# Antibody design against Streptomyces alboflavus glyoxalase

The target is glyoxalase from Streptomyces alboflavus: MSILKTYARLYADSVEQSLPLLQQLTGSDEPDFRFTDGEVQLVGIGDFLLFAGPPEERAKHMHGSATVVVADLDDLTETLLAAGAVITEAATPAPTGRYLYARHAGGPEVEYVEWTPELVRRVVPR

The starting antibody Fv, numbered sequentially along each chain: VH: EVQLVESGGGVVQPGRSLRLSCAASEFSFGYYEMHWVRQAPGKGLEWVALIDDDGDDKYYADSVKGRFTISRDNSKNTLYLQMNSLRAEDTAVYYCARHEFDMDFDGESTEVWGQGTTVTVSS VL: EIVMTQSPAFMSATPGDKVNISCKASQDRGSYVNWYQQKPGEAAIFIIQEAGSLAPGISPRFSGSGYGTDFTLTINNIESEDAAYYFCLQENLDGYTFGGGTKVEIK

Co-folded model of the target and the binder:
Amino acid sequence: MSILKTYARLYADSVEQSLPLLQQLTGSDEPDFRFTDGEVQLVGIGDFLLFAGPPEERAKHMHGSATVVVADLDDLTETLLAAGAVITEAATPAPTGRYLYARHAGGPEVEYVEWTPELVRRVVPR
Amino acid sequence: EVQLVESGGGVVQPGRSLRLSCAASEFSFGYYEMHWVRQAPGKGLEWVALIDDDGDDKYYADSVKGRFTISRDNSKNTLYLQMNSLRAEDTAVYYCARHEFDMDFDGESTEVWGQGTTVTVSS
Amino acid sequence: EIVMTQSPAFMSATPGDKVNISCKASQDRGSYVNWYQQKPGEAAIFIIQEAGSLAPGISPRFSGSGYGTDFTLTINNIESEDAAYYFCLQENLDGYTFGGGTKVEIK
Repeated sequence: MSILKTYARLYADSVEQSLPLLQQLTGSDEPDFRFTDGEVQLVGIGDFLLFAGPPEERAKHMHGSATVVVADLDDLTETLLAAGAVITEAATPAPTGRYLYARHAGGPEVEYVEWTPELVRRVVPR
Repeated sequence: EVQLVESGGGVVQPGRSLRLSCAASEFSFGYYEMHWVRQAPGKGLEWVALIDDDGDDKYYADSVKGRFTISRDNSKNTLYLQMNSLRAEDTAVYYCARHEFDMDFDGESTEVWGQGTTVTVSS
Repeated sequence: EIVMTQSPAFMSATPGDKVNISCKASQDRGSYVNWYQQKPGEAAIFIIQEAGSLAPGISPRFSGSGYGTDFTLTINNIESEDAAYYFCLQENLDGYTFGGGTKVEIK
């Protein structure tokens, strides 16, 4: 079980309004990934994960405090359950791999993601 | 439209070398992981090699490791496969492929293959 | 190297049939198995991503399932245009492996 990357989650009206500043701040011209879930665009850039879309739609993602990418989601799940966490959304496919949400005992709700091999090769330094 | 065009195939004797090229157009070539896949006559598909977007990471099938080298020149939008010490079992059509990752994931997968170039290794 | 064992190697189907093609991985691959269709003389096309996600433009008659080591491609209400070779592919950090292929013929 190893953490490969952690994203700070940001919520905005549109990618077009928000992305230029994030590109400047991170020094990254290209996102790590970009995809759409319904009316919400998700953009990973630097250490930020941007959720952009209509307020009502992006609010569906605001329950997560962070997005944490791990090498093995099954091993992570064992660790979380042993520590008293509750899986609030079971592992689900997404374009970047698969994700789940878990609420830590007495604490935050966090999105945990396992990336496809291709995305790991693209983003994770050796 | 996205295109991949392979070239460099031919008929050669065992032990010789060939270099395959794959010219890419209509997409940001340097952003994508690239692959070679081959298919022997009447046989199934065999993955051969991959190279990441900047060329730092390369991986090979066990059947070609030590004999084949994948490379790319992002300034020329070209992928290469150097094939040394060729064997009869290397006879195949060789395809280059852009793997599925697309930074504008709007619900579309955009894996693209070329039409292939034929390599025949016979004495 | 991870081995993908695909079965059957050959099947014949009648239009309207439901067809299942199996792949078994020699090691746990989670959901990182794709499916491809190849018609004679053509390049392969991508039909299923990550075990069960249908590729854009592909008929919903195709579906995929499985996790870990056992994976299935299903073709519902098979049509004559589905006559082709079908291949599974596992994706890993250090390489990829195709299954041996399944030739599907339509009567």

All structures and binding effects described here are computed predictions, not measurements.

Step 1. Light-chain Asn92Arg and Leu93Phe together are predicted to be very damaging. In the starting design, both CDR-L3 residues hydrogen-bond through their backbones to target Arg121, and Leu93 rests against target Pro117 and Val120. The variant cannot be placed reliably. Charge repulsion near Arg121 or crowding by the ring could be responsible, but the swaps are not separated.

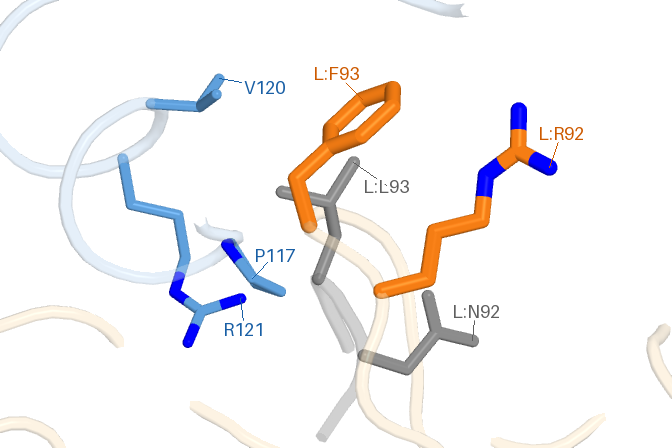
Light-chain Asn92Arg and Leu93Phe, with old side chains gray, new ones orange, and target Pro117, Val120 and Arg121 blue. Dashes in these pictures mark polar contacts in a single prediction; only those that persist from model to model count as bonds in the text.

Step 2. With light-chain Gly30Arg, predicted affinity rises. The CDR-L1 glycine has no lasting contact, whereas arginine forms salt bridges with target Asp72 and Glu114 and a hydrogen bond to the backbone of target Ala71. Reaching this acidic patch probably outweighs the contacts that heavy-chain Met103 loses. This design becomes the running best.

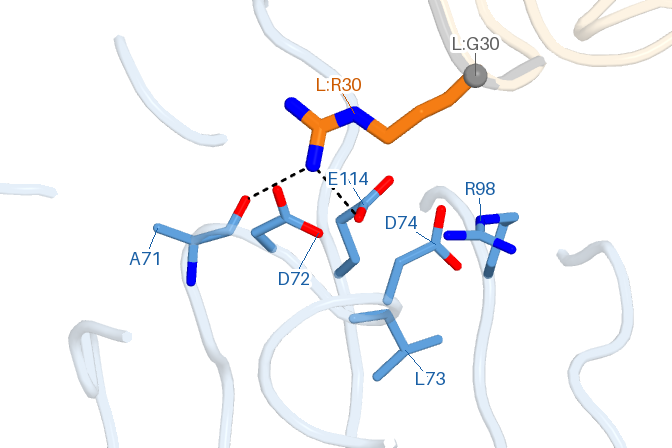
Light-chain Gly30Arg with target Ala71, Asp72, Asp74 and Glu114.

Step 3. Heavy-chain Met103Pro with light-chain Tyr96Asn is predicted to be harmless, but brings no gain. In CDR-H3, methionine only grazes target Arg34; proline makes a backbone hydrogen bond with it and lies against target Phe33 and Arg122. The CDR-L3 swap gives up a hydrogen bond to target Arg121. These effects may cancel, and neither swap is kept.

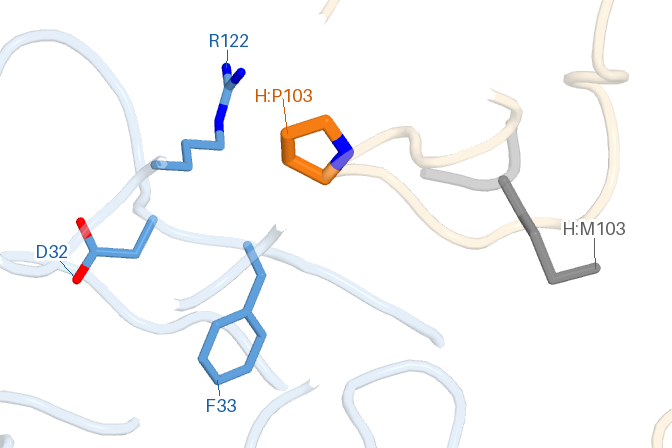
Heavy-chain Met103Pro with target Asp32, Phe33 and Arg122, the old binder overlaid on the new pose.

Step 4. Light-chain Tyr32Asn is predicted to be tolerated, with binding about level. This CDR-L1 tyrosine covers target Glu114, Thr116 and Pro117, and hydrogen-bonds to target Glu114 and the Trp115 backbone. Asparagine retains only the Pro117 contact. New bonds elsewhere, including one between the backbones of heavy-chain Met103 and target Arg34, may compensate. Tyrosine stays.

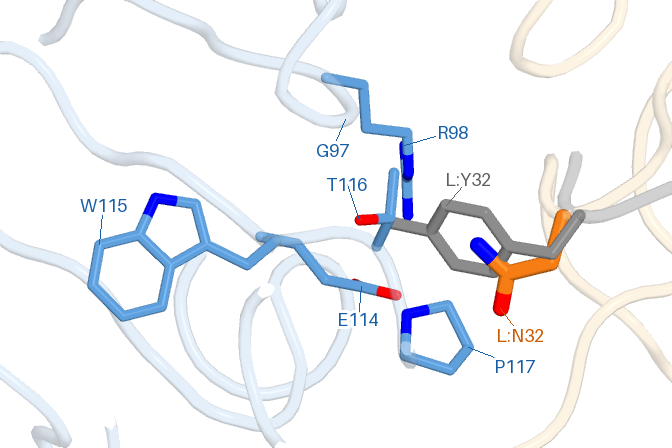
Light-chain Tyr32Asn beside target Glu114, Trp115, Thr116 and Pro117.

Step 5. The light-chain Tyr32Gly variant is predicted to bind far more weakly. It removes the side chain facing target Glu114 through Pro117, and no dependable binding arrangement emerges. Since asparagine is tolerated, losing the ring cannot be the whole explanation; glycine may leave too little packing or loosen the loop.

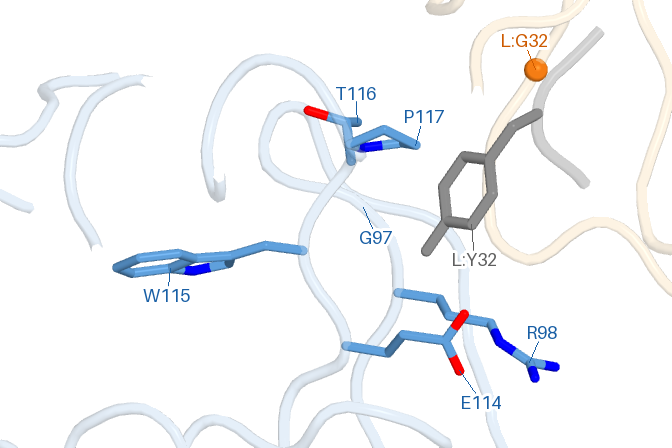
Light-chain Tyr32Gly beside target Glu114, Trp115, Thr116 and Pro117.

Step 6. Heavy-chain Leu50Asp plus light-chain Tyr96Trp is expected to hurt badly. In CDR-H2, aspartate replaces leucine's packing against target Arg121 with a salt bridge, while tryptophan loses the tyrosine's hydrogen bond and only brushes that arginine. The antibody shifts, and heavy-chain Tyr31 loses its hold on target Glu30 and Arg122. A new charge pair apparently cannot make up for the disturbed fit.

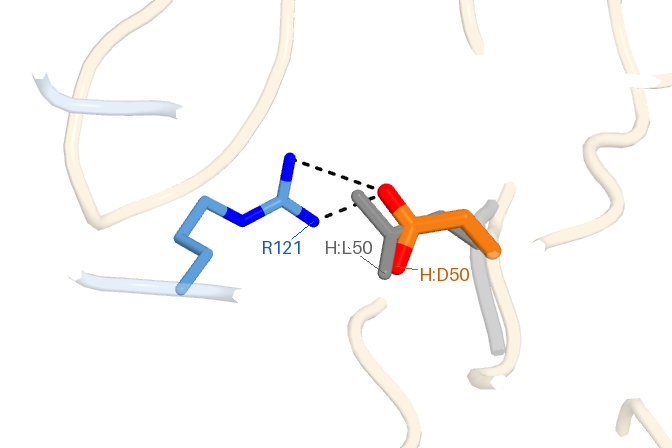
Heavy-chain Leu50Asp with target Arg121, the old binder overlaid on the new pose.

Step 7. Heavy-chain Asp53Glu and light-chain Asn92Asp leave predicted affinity essentially unchanged. The longer CDR-H2 acid keeps the salt bridge to target Arg122, and light-chain Asp92 keeps the backbone hydrogen bond to target Arg121. Preserving both interactions plausibly explains the level result. The pair is not carried forward.

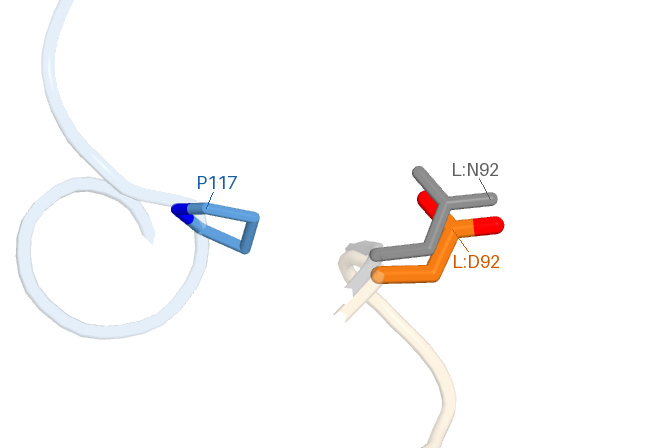
Light-chain Asn92Asp shown with target Pro117.

Step 8. Heavy-chain Asp102Asn is expected neither to help nor to hurt. The CDR-H3 aspartate has only glancing contact with target Arg34, and asparagine merely skims target Phe33, Arg34, Phe35 and Pro95. The charge seems to matter little here, and the running best stands.

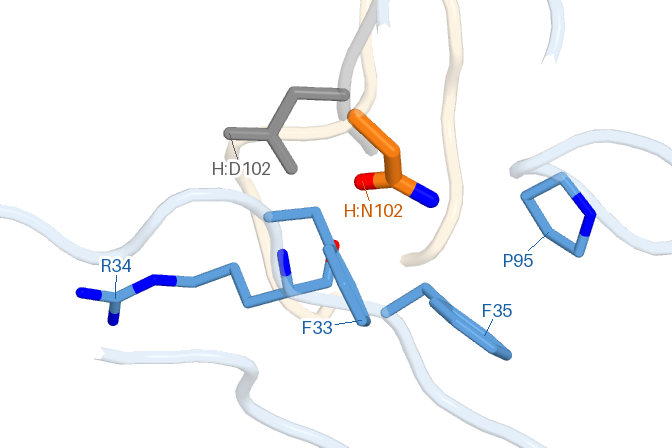
Heavy-chain Asp102Asn with target Phe33, Arg34, Phe35 and Pro95.

Step 9. With heavy-chain Phe105Leu and light-chain Asp94Pro, predicted affinity falls sharply. The CDR-H3 phenylalanine sits against target Val15, Arg34, Gln41 and Val43, while the CDR-L3 aspartate has no stable contact. The variant's placement is too uncertain to interpret. Leucine may fill the ring's space poorly, or proline may distort the loop that holds target Arg121.

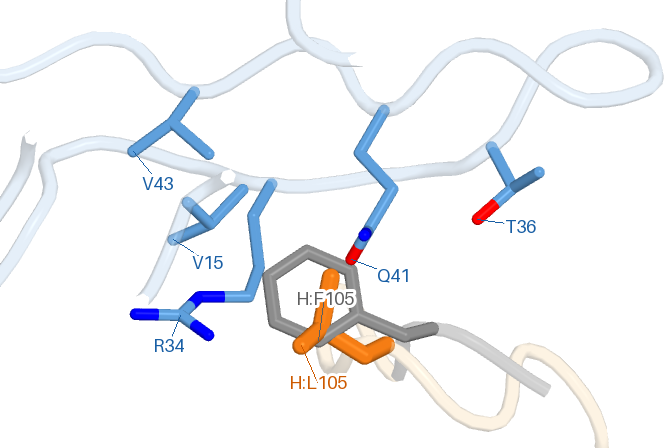
Heavy-chain Phe105Leu among target Val15, Arg34, Thr36, Gln41 and Val43.

Step 10. Combining heavy-chain Leu50Gln with light-chain Leu93Arg is predicted to be severely harmful. The first leucine lies along target Arg121, and the second meets target Pro117 and Val120. No trustworthy complex is modelled for the variant. Both swaps put polar groups where nonpolar ones fit, and one adds positive charge near Arg121, so either could be at fault.

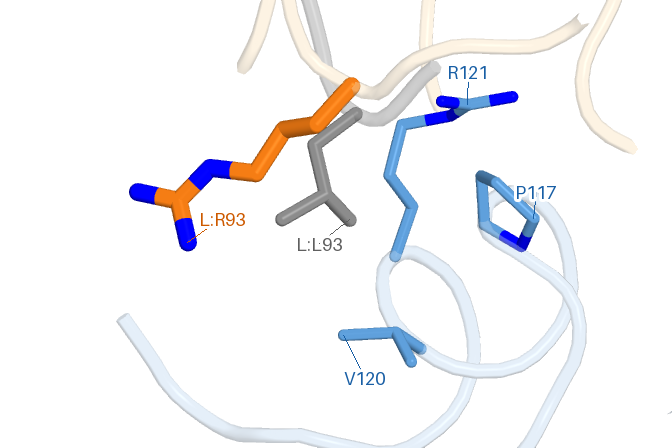
Light-chain Leu93Arg with target Pro117, Val120 and Arg121, the variant overlaid on the earlier pose.

Step 11. Heavy-chain His99Met is predicted to be harmless, without improving binding. The CDR-H3 histidine touches and hydrogen-bonds to target Glu118, whereas methionine finds no steady partner. Heavy-chain Glu33 also stops packing against Glu118. These contacts appear to contribute little on balance. Histidine is retained.

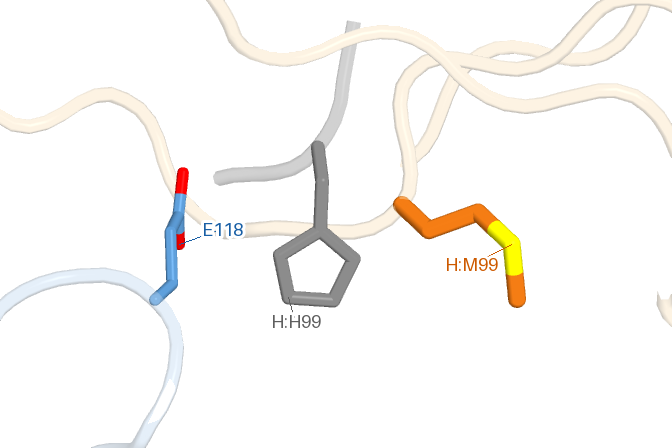
Heavy-chain His99Met shown with target Glu118.

Step 12. After heavy-chain Tyr31Met, predicted affinity holds steady. The CDR-H1 tyrosine contacts target Glu30 and hydrogen-bonds to target Arg122 and the Pro31 backbone. Methionine keeps only the bond from its own backbone to Arg122, which suggests that the ring is dispensable despite its contacts. The swap is not adopted.

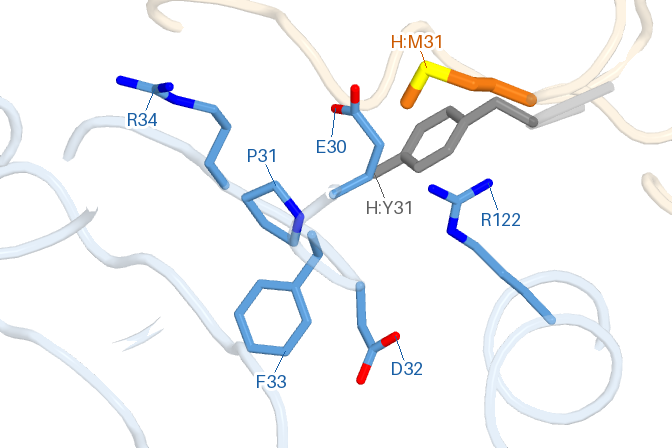
Heavy-chain Tyr31Met with target Glu30, Pro31 and Arg122.

Step 13. The light-chain Asn92Leu variant is predicted to bind more weakly. Its backbone hydrogen bond to target Arg121 survives, so the local contacts do not explain the decline. Farther away, CDR-H3 gains backbone bonds to target Arg34, while heavy-chain Phe105 loses packing against target Val15 and Arg34. The cost may be indirect.

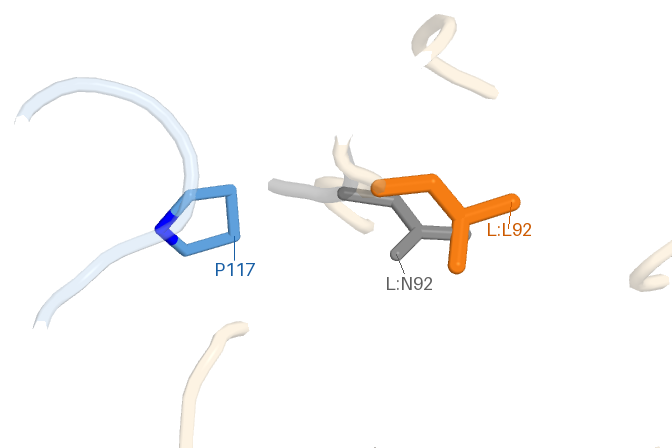
Light-chain Asn92Leu shown with target Pro117.

Step 14. Heavy-chain Asp52Val with light-chain Leu93Val is predicted to be advantageous. The CDR-H2 aspartate has no persistent contact, but valine there nestles against target Arg121. The light-chain valine preserves leucine's contacts with target Pro117, Val120 and Arg121. Added nonpolar packing may explain the gain, although neither swap is tested alone and heavy-chain Asp57 loses its salt bridge to target Arg126. Both swaps join the running best.

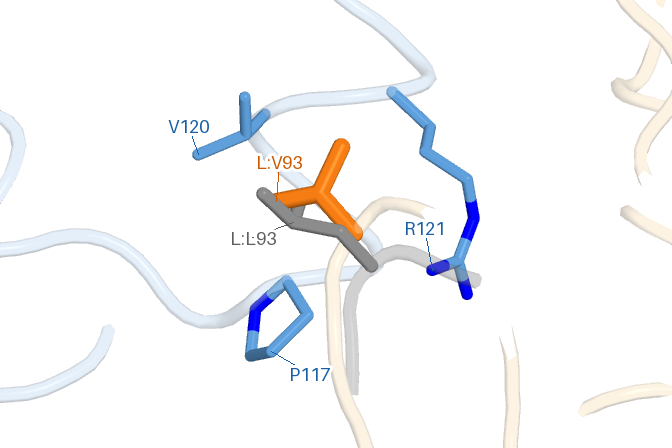
Light-chain Leu93Val with target Pro117, Val120 and Arg121.

Step 15. With heavy-chain Tyr31Lys and light-chain Asn92Asp, the antibody is predicted to bind more tightly. Lysine loses the backbone bond to target Arg122 and only grazes it and target Glu30, while aspartate maintains the backbone bond to target Arg121. Heavy-chain Asp57 regains its salt bridge to target Arg126 as heavy-chain Asp53 loses its own to Arg122. The contacts offer no clear explanation, though longer-range charge attraction may contribute. Both swaps are kept.

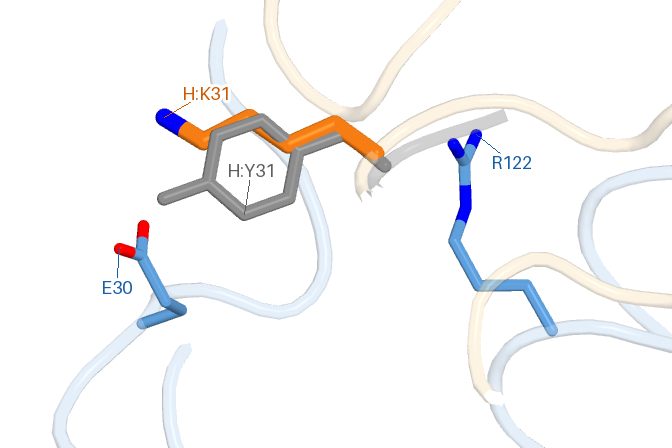
Heavy-chain Tyr31Lys with target Glu30 and Arg122.

The overall best design carries heavy-chain Tyr31Lys and Asp52Val with light-chain Gly30Arg, Asn92Asp and Leu93Val. It is predicted to bind far more tightly than the starting antibody, and its interface is modelled with confidence.

Its sequence: VH: EVQLVESGGGVVQPGRSLRLSCAASEFSFGKYEMHWVRQAPGKGLEWVALIVDDGDDKYYADSVKGRFTISRDNSKNTLYLQMNSLRAEDTAVYYCARHEFDMDFDGESTEVWGQGTTVTVSS VL: EIVMTQSPAFMSATPGDKVNISCKASQDRRSYVNWYQQKPGEAAIFIIQEAGSLAPGISPRFSGSGYGTDFTLTINNIESEDAAYYFCLQEDVDGYTFGGGTKVEIK

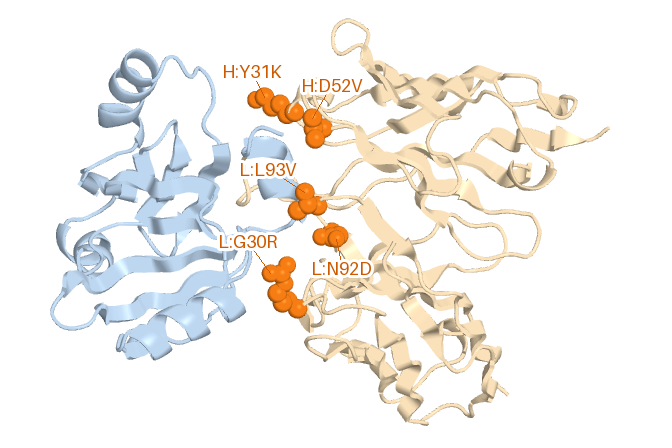
The whole final complex, with the target pale blue, the antibody pale orange and side chains that differ from the start as orange spheres.

The predictions favor a binder that closely surrounds Arg121 on the target's Pro117 to Arg122 helix. Heavy-chain Leu50, Val52 and Tyr59 supply packing around that arginine, heavy-chain Glu33 supplies the opposite charge, and light-chain Tyr96 and the backbones of light-chain residues 92 and 93 provide hydrogen bonds. The favored designs have valine or leucine at light-chain 93, against target Pro117 and Val120, and aspartate or asparagine at light-chain 92.

They also favor a long positive side chain at light-chain 30, reaching target Asp72 and Glu114; arginine there is the only gain traced to a single swap. In the final model, light-chain Tyr32 covers the neighboring surface, light-chain Tyr67 hydrogen-bonds to target Asp74 and Arg98, and heavy-chain Asp57 pairs with target Arg126. CDR-H3 bonds to the backbone of target Arg34 and sets its aromatic Phe105 against target Phe33, Pro95, Thr96 and Leu119. Heavy-chain positions 31, 99 and 102 appear more permissive.

The predictions argue against glycine at light-chain 32 and leucine at light-chain 92. On the less certain evidence of paired swaps, they also disfavor polar residues at heavy-chain 50, larger or positive side chains at light-chain 92, 93 and 96, and heavy-chain Phe105Leu combined with light-chain Asp94Pro.